# Reading a nanobody interface with SepF

The target, cell division protein SepF: MAMKDIMGKFKSGDEYVEIDMEEEKGDKRLLVEVERLDNYADSDRLQRKVREGSILLVKIKELKAKDMEELKRAVEKLRKTCLAINGDIAGMGEDWLIMTPPSAKVHREEQSN

The starting nanobody: QVQLVETGGGLVQAGGSLRLSCAASGRTFSKYDMAWFRQAPGTEREFVALIDTDGDTYYADSVKGRFVISRDNDKNMAYLQMNSLKSEDTAIYYCGALGESDVLSSPSLLEQFYWGQGTQVTVSS

Co-folded model of the target and the binder:
């Protein structure tokens, strides 16, 4: 198994050995990650994670209370990201967003979010 | 609110090019993000490209490097230049306009768009 894209290489008197730390154990379950959006800059991390294929449950309560305009700008950026990867984004109640990669989508009925 | 009319679809040989136009009417065009989506029979409508109000562009991976979205706010037009067309690009292409919306109230992303009627693009091999 190759691990070159995450390997940090260290040099010593003996040359380093590439260790394949990305052993695939046969379970490729989709990750659901609980995250926070506390400021606009957090959107960069959230974009990376959803592009990497994780479902994100994102708490927005504190930013919404602090600065609604900053929240709006961040959410609009995240919306464009989800759109571009053919994923999804929706509010969950008043205080959360869910963001999905293309392998998942938010199911919606008239009464659900 | 905005009304959208797509033009420029047609039949084109694989490897060829085609330019789609979207004429917008109604309220302030410059306040809308403009997008193209496409839908082949038996599939869901899929994202192709978006250009936002600041001119930043976003592309689906399947079209990056081949398609170019642009806009002309003075003429209320959005365009999709499609190069190096493949048979897989065959679809009805829809222009979409996205204004400010409250994602927090949980409408679907596609329900937030105003849509045109679509224009057929057919790529023959």
């Amino acid at each position: 198994m190759a691990m070159k894209d995450i390997m940090g290489k260290f040099k010593s008197g003996d040359e380093y050995v590439e260790i394949d730390m990305e052993e695939e154990k046969g379970d490729k379950r989709l990750l659901v990650e609980v995250e926070r959006l506390d400021n606009y800059a957090d959107s960069d991390r959230l974009q990376r994670k959803v592009r990497e294929g994780s479902i994100l449950l994102v708490k927005i309560k504190e930013l919404k209370a602090k600065d609604m305009e900053e929240l709006k700008r961040a959410v609009e950026k995240l919306r464009k990201t989800c759109l571009a990867i053919n994923g999804d984004i929706a509010g969950m109640g008043e205080d959360w967003l869910i963001m999905t990669p293309p392998s998942a989508k938010v199911h919606r009925e008239e009464q659900s979010n | 609110q905005v009304q959208l009319v797509e033009t420029g679809g047609g039949l084109v040989q694989a490897g060829g090019s085609l330019r789609l136009s979207c004429a917008a009417s109604g309220r302030t065009f410059s306040k809308y993000d403009m997008a193209w989506f496409r839908q082949a029979p038996g599939t869901e409508r899929e994202f192709v490209a978006l250009i936002d109000t600041d001119g930043d562009t976003y592309y689906a991976d399947s079209v990056k490097g081949r398609f170019v979205i642009s806009r002309d706010n003075d003429k209320n037009m959005a365009y999709l230049q499609m190069n190096s067309l493949k048979s897989e690009d065959t679809a009805i292409y829809y222009c979409g306009a996205l204004g400010e919306s409250d994602v927090l109230s949980s409408p679907s992303l596609l329900e937030q768009f105003y849509w045109g009627q679509g224009t057929q693009v057919t790529v023959s091999s």

The site on SepF includes a helical face carrying charged Glu76, Arg79 and Lys80 beside nonpolar Val75, Leu83 and Ala84, a strand containing Ile89 and Gly91, and a loop bearing Arg108. The nanobody's CDR1 and CDR2 loops meet Lys80, its framework covers Leu83, and CDR3 spans helix and strand.

Numbering is sequential along each chain and follows no antibody scheme. All structures and binding effects here are computed, and none has been measured.

## Trial 1

What happens with Y58Q+S106T, in CDR2 and CDR3?

Prediction: The variant is expected to bind more weakly than the start. Binder Tyr58 originally rests against target Lys80 and Ala84, while Ser106 hydrogen-bonds to the backbone of target Gly91. The variant cannot be placed reliably, so there are no new contacts to explain the loss.

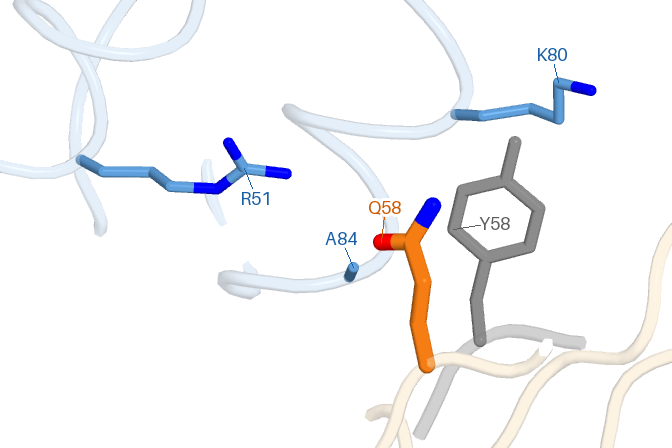
Y58Q near target Arg51, Lys80 and Ala84, with the old side chain gray, the new one orange and target residues blue. Each close-up shows one of several predicted models, with close polar atoms joined by dashes; the text counts only contacts that most of the models share.

## Trial 2

How does the nanobody respond to D33T+L104F?

Prediction: Modelled binding is about the same, and the start remains the running best. In CDR1, neutral Thr33 gives up the aspartate's salt bridge to target Lys80. In CDR3, Phe104 only grazes target Ile60 and Leu71, as leucine does, so the larger ring appears to add little packing.

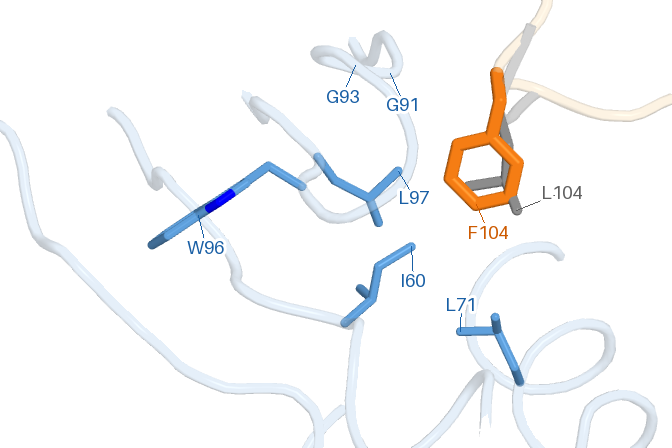
L104F among target Ile60, Leu71, Gly93 and Leu97.

## Trial 3

What should we expect from T53R+S101A?

Prediction: This pair is predicted to bind more tightly and becomes the running best. In CDR2, Thr53 has no lasting partner, whereas Arg53 forms a salt bridge with target Glu76, despite lying near positive Arg79. In CDR3, Ala101 trades serine's hydrogen bond to target Arg79 for packing against Val75 and Glu76 and a backbone hydrogen bond to Glu76.

The nanobody also shifts, bringing its Val103 against target Leu71 and its Leu109 against target Cys82. Charge pairing and closer packing may both contribute.

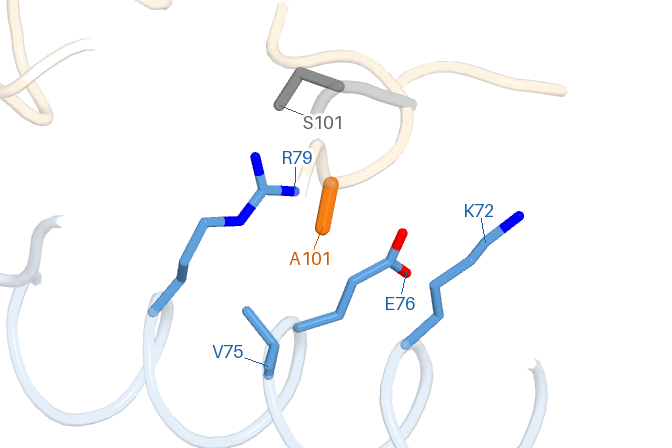
S101A beside target Lys72, Val75, Glu76 and Arg79.

## Trial 4

Does removing a CDR1 charge with D33N matter?

Prediction: Computed binding weakens, so Asp33 stays. In the running best it only brushes target Arg79 and Lys80. Asn33 gains a hydrogen bond to target Glu76, but binder Ala101 loses its packing there, and binder Glu100 loses a salt bridge to target Lys72. The new bond may cost more than it returns.

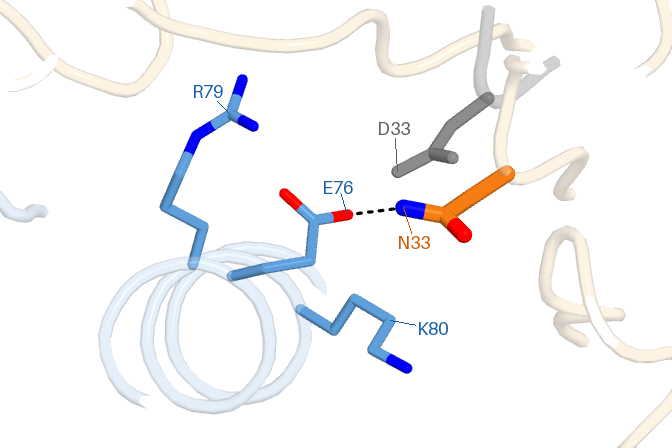
D33N near target Glu76, Arg79 and Lys80.

## Trial 5

What if P107K+S108E places opposite charges side by side in CDR3?

Prediction: The nanobody is predicted to bind more weakly, and the pair is dropped. Ser108 skims target Asp88, while Glu108 makes a salt bridge to target Arg108. Binder position 107 has only faint contact either way. The pose moves, however, and binder Leu109 lifts away from target Arg79, Cys82 and Leu83, a loss that plausibly outweighs the bridge.

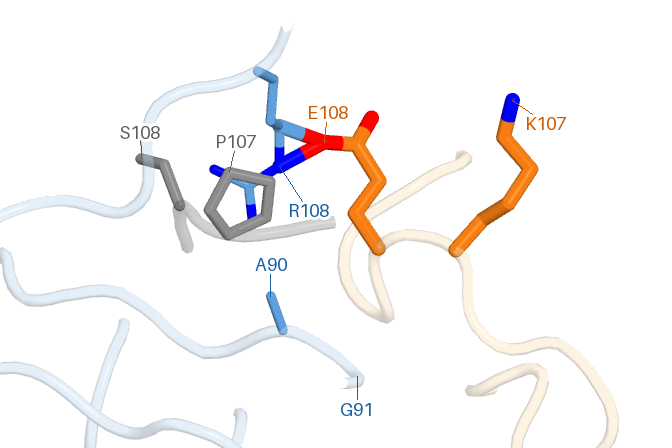
P107K+S108E near target Ala90, Gly91 and Arg108, with the old binder overlaid on the new pose.

## Trial 6

How does S108E+Q112L, also in CDR3, fare?

Prediction: Weaker binding is expected, leaving the running best unchanged. Glu108 again pairs with target Arg108, but nonpolar Leu112 cannot keep glutamine's hydrogen bond to target Arg79. Binder Leu110 gains contact with target Ile89, while Leu109 again loses its seat on the helix. Either mutation could be responsible.

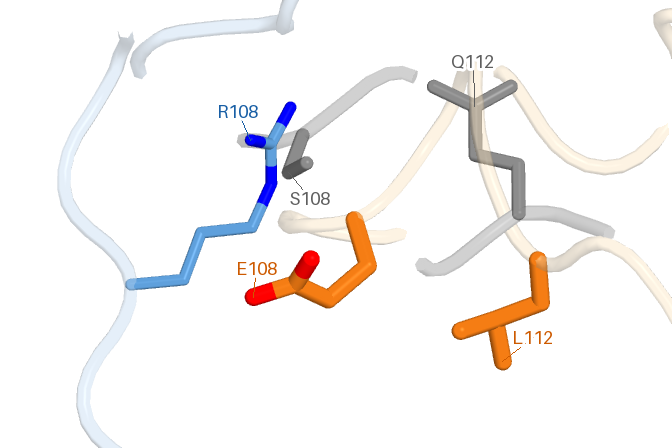
S108E+Q112L with target Arg108, the old binder superimposed on the new pose.

## Trial 7

What does D52S do in CDR2?

Prediction: It is modelled to bind more weakly, so Asp52 is retained. The aspartate forms a salt bridge with target Lys80, which short, neutral serine hardly reaches. Binder Asp33 picks up a bridge to that lysine, apparently without making up the difference.

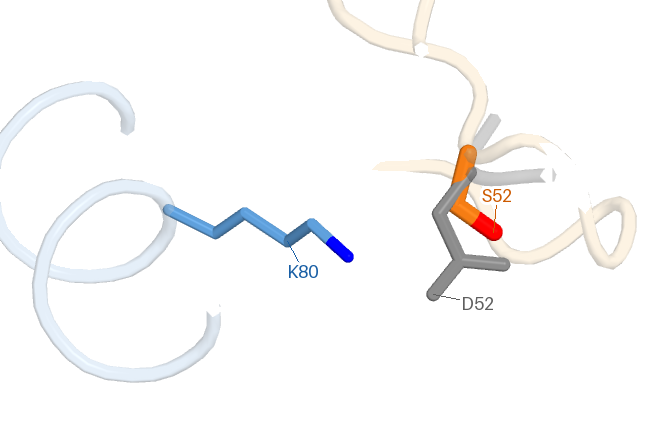
D52S beside target Lys80.

## Trial 8

Do the small CDR3 enlargements G99S+S106T make a difference?

Prediction: Computed binding is essentially unchanged, and neither is adopted here. Ser99 loses glycine's backbone hydrogen bond to target Arg79. Thr106 replaces a glancing contact with target Ala90 by a backbone hydrogen bond to target Arg108. Elsewhere, binder Val103 gains target Lys72 while Ala101 lets go of target Glu76, so gains and losses seem to cancel.

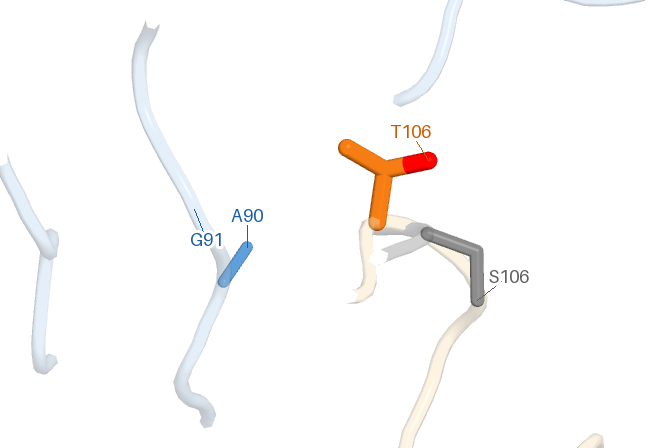
S106T near target Ala90 and Gly91.

## Trial 9

What comes of combining G99S+S108E?

Prediction: Tighter binding is predicted, and both mutations enter the running best. Ser99 now preserves the backbone hydrogen bond to target Arg79. Glu108 exchanges serine's faint contact with target Asp88 for salt bridges to target Lys105 and Arg108, a good electrostatic match. Binder Tyr58 also settles against target Ala84.

Binder Leu109 loses target Cys82 but, unlike in trials 5 and 6, holds on to Arg79 and Leu83. Perhaps the acid pays only when that packing survives.

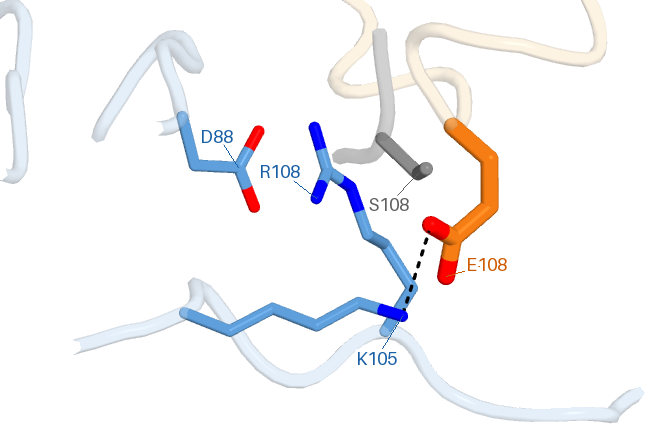
S108E with target Asp88, Lys105 and Arg108.

## Trial 10

What follows when Y58D+L109E puts acids in CDR2 and CDR3?

Prediction: The variant is expected to bind far more weakly and is discarded. Asp58 cannot reproduce the tyrosine ring's packing against target Lys80 and Ala84. Glu109 finds no stable partner where leucine lies against target Arg79, Leu83 and Asp88, and the nanobody shifts. Burying charge on this partly nonpolar surface is probably costly, though each mutation's share is unknown.

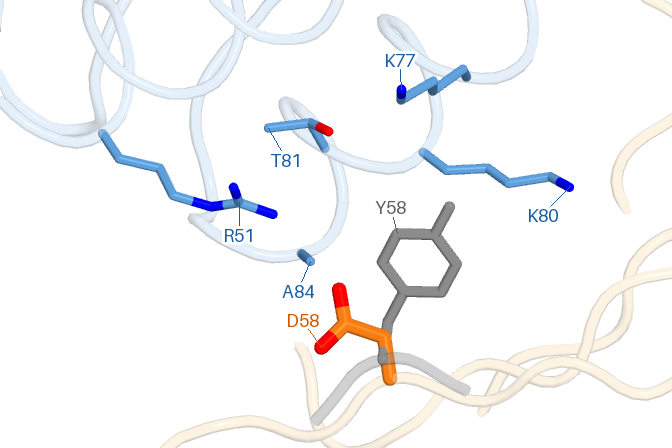
Y58D near target Arg51, Lys80 and Ala84.

## Trial 11

Suppose R53F+L98R moves an arginine from CDR2 to CDR3: what then?

Prediction: Modelled binding is much weaker, and the running best stands. Phe53 loses the salt bridge to target Glu76. Arg98 supplies a replacement, but puts positive charge beside target Arg79, where leucine provided packing. Hydrogen bonds from binder Ser99 and Ser106 disappear too. Reaching Glu76 therefore seems insufficient when the surrounding contacts suffer.

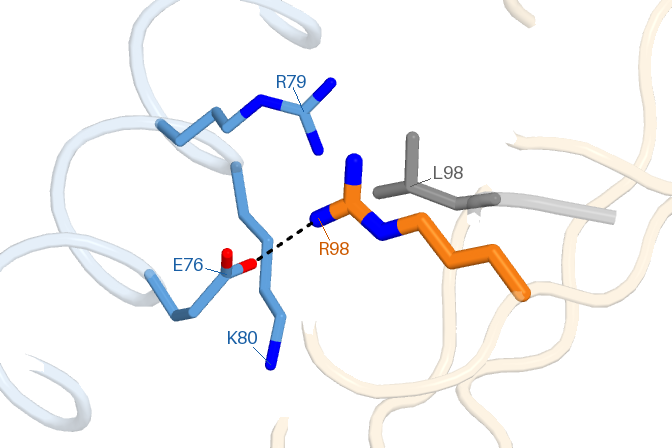
L98R beside target Glu76, Arg79 and Lys80.

## Trial 12

What is the effect of P107K alone on the running best?

Prediction: It is predicted to bind more tightly and is carried forward. Proline and lysine both make a backbone hydrogen bond to target Arg108, so the gain may come from freeing the loop of proline's constraint. Binder Val103 and Leu104 now meet target Lys72 and Glu94, respectively, and binder Ser105 takes over from Ser106 in bonding to the backbone of target Gly91.

This design differs from that of trial 5 only by G99S, which suggests that Ser99 helps in this setting.

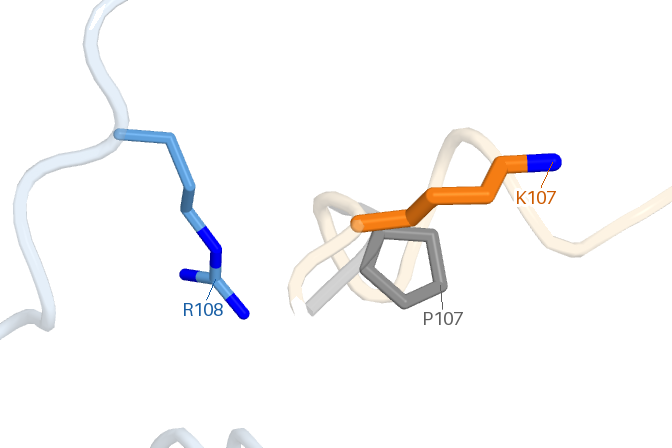
P107K next to target Arg108.

## Trial 13

Where does D52N+L98F take the design?

Prediction: Far weaker binding is computed, and neither mutation is kept. Binder Asp52 normally pairs with target Lys80, and Leu98 leans on target Arg79. Removing the charge or crowding the arginine with a ring could hurt, but the variant has no trustworthy pose to support either idea.

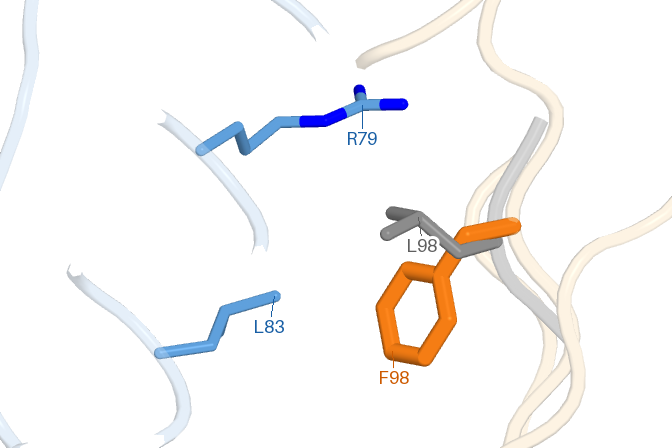
L98F near target Arg79 and Leu83, with the variant overlaid on the earlier design's pose.

## Trial 14

Does swapping isomers with L50I, in CDR2, change anything?

Prediction: The nanobody is expected to bind more weakly, so Leu50 stays. Both side chains sit against target Lys80. Binder Asp33 gains a salt bridge to that lysine, while Glu108 loses its bridge to target Arg108 and moves away from target Asp88. The local contact does not explain the result, although different branching might have distant effects.

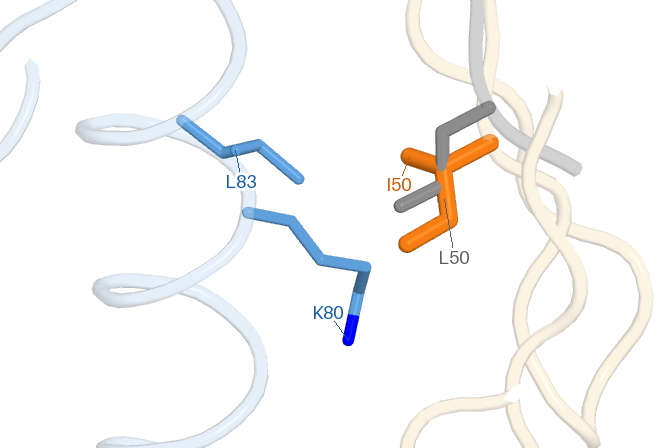
L50I beside target Lys80 and Leu83.

## Trial 15

How about E108D+Q112L in CDR3?

Prediction: Binding is modelled as tighter, giving a new running best. The shorter Asp108 gives up the salt bridges to target Lys105 and Arg108, but also escapes the nearby negative charge of target Asp88. Leu112 loses glutamine's hydrogen bond to target Arg79.

That arginine now bonds to the backbone of binder Asp102 in place of Ser99 and parts from binder Leu98, while binder Asp33 bridges to target Lys80. These mixed changes do not clearly explain the gain, and neither mutation can claim it alone.

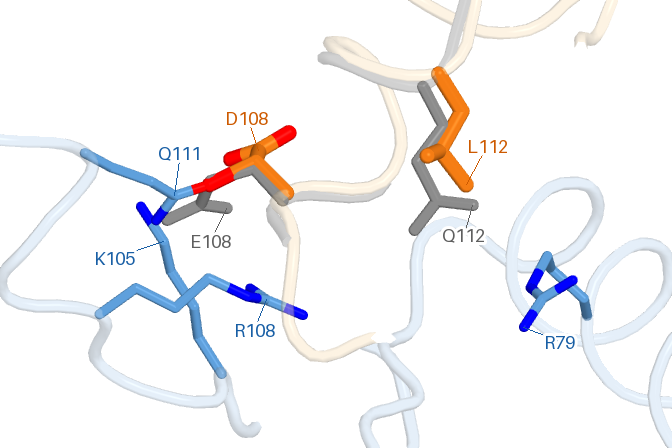
E108D+Q112L with target Arg79, Lys105, Arg108 and Gln111.

## Trial 16

What would R53N+L104D do across CDR2 and CDR3?

Prediction: Expected binding weakens sharply, and the pair is set aside. Neutral Asn53 loses the salt bridge to target Glu76. Asp104 gains one with target Lys64, but sacrifices leucine's packing against target Ile60, Gly91 and Glu94. Binder Leu109 also loses target Arg79. The new charge pair apparently cannot repay these losses.

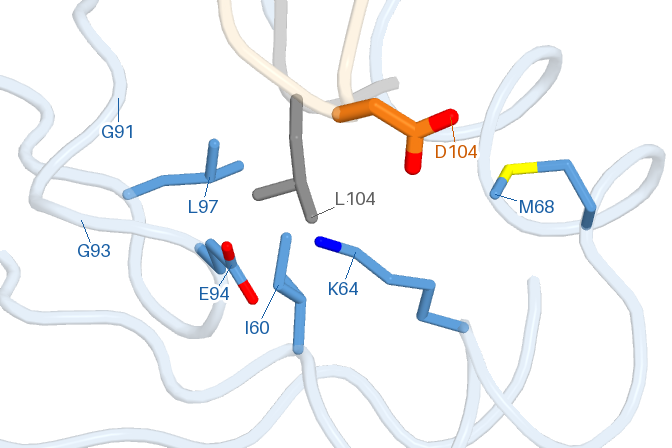
L104D among target Ile60, Lys64, Gly91 and Glu94.

## Trial 17

And what of R53S+S105R, in the same loops?

Prediction: This variant is predicted to bind far more weakly, so the running best holds. Ser53 gives up the bridge to target Glu76, and Arg105 loses serine's backbone pairing with target Gly91 without finding another partner. Every replacement of Arg53 accompanies a large predicted loss, which points to its importance, although each comes with another mutation.

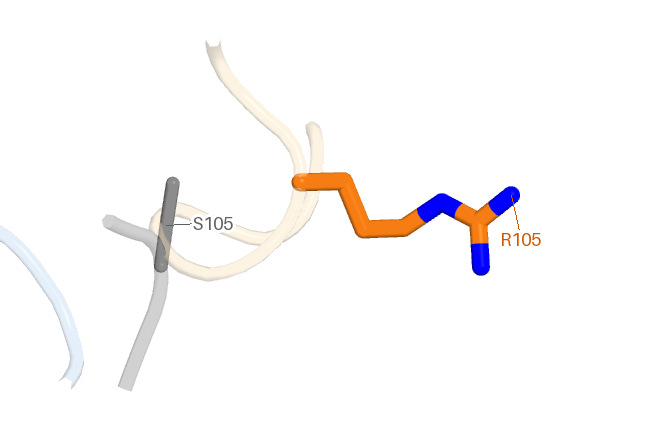
S105R, with the old binder overlaid on the new pose and no target residue near enough to draw.

## The overall best design

The design from trial 15 carries T53R+G99S+S101A+P107K+S108D+Q112L. It is predicted to bind far more tightly than the start, and its interface is modelled with confidence.

Its sequence: QVQLVETGGGLVQAGGSLRLSCAASGRTFSKYDMAWFRQAPGTEREFVALIDRDGDTYYADSVKGRFVISRDNDKNMAYLQMNSLKSEDTAIYYCGALSEADVLSSKDLLELFYWGQGTQVTVSS

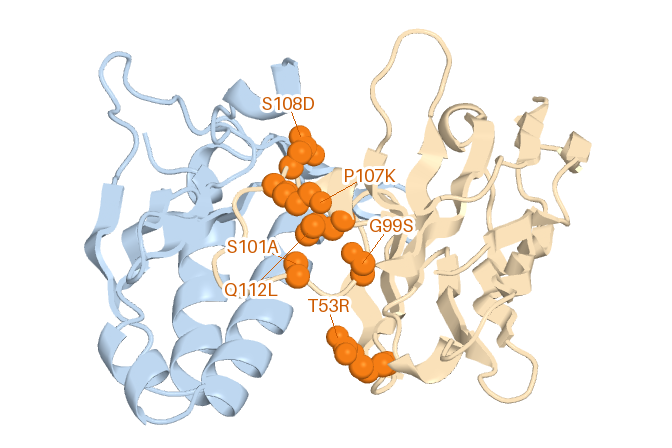
The final complex, with SepF pale blue, the nanobody pale orange and side chains that differ from the start as orange spheres.

## What does SepF want from a binder?

Along the helix, the predictions favor complementary charges: arginine at binder position 53 for target Glu76, and aspartates at 33 and 52 for target Lys80. They favor hydrophobic and aromatic side chains alongside, with binder Phe47, Leu50, Tyr58, Leu109 and Phe113 covering the surface around target Lys80, Leu83 and Ala84.

In CDR3, the favored design sets nonpolar Val103 against target Leu71 and Val75, and Leu104 against target Ile60. Its backbone hydrogen-bonds to target Arg79, Gly91 and Arg108, and with Ser99 present, lysine is preferred to proline at binder position 107. An acid at binder position 108 accompanies gains only in some combinations.

The predictions argue against removing the charges at binder positions 33, 52 and 53, changing the branching at 50, or putting charge at 58, 98, 104 and 109, though only 33, 50 and 52 are tested singly. Above all, they discourage gaining a salt bridge at the expense of established packing.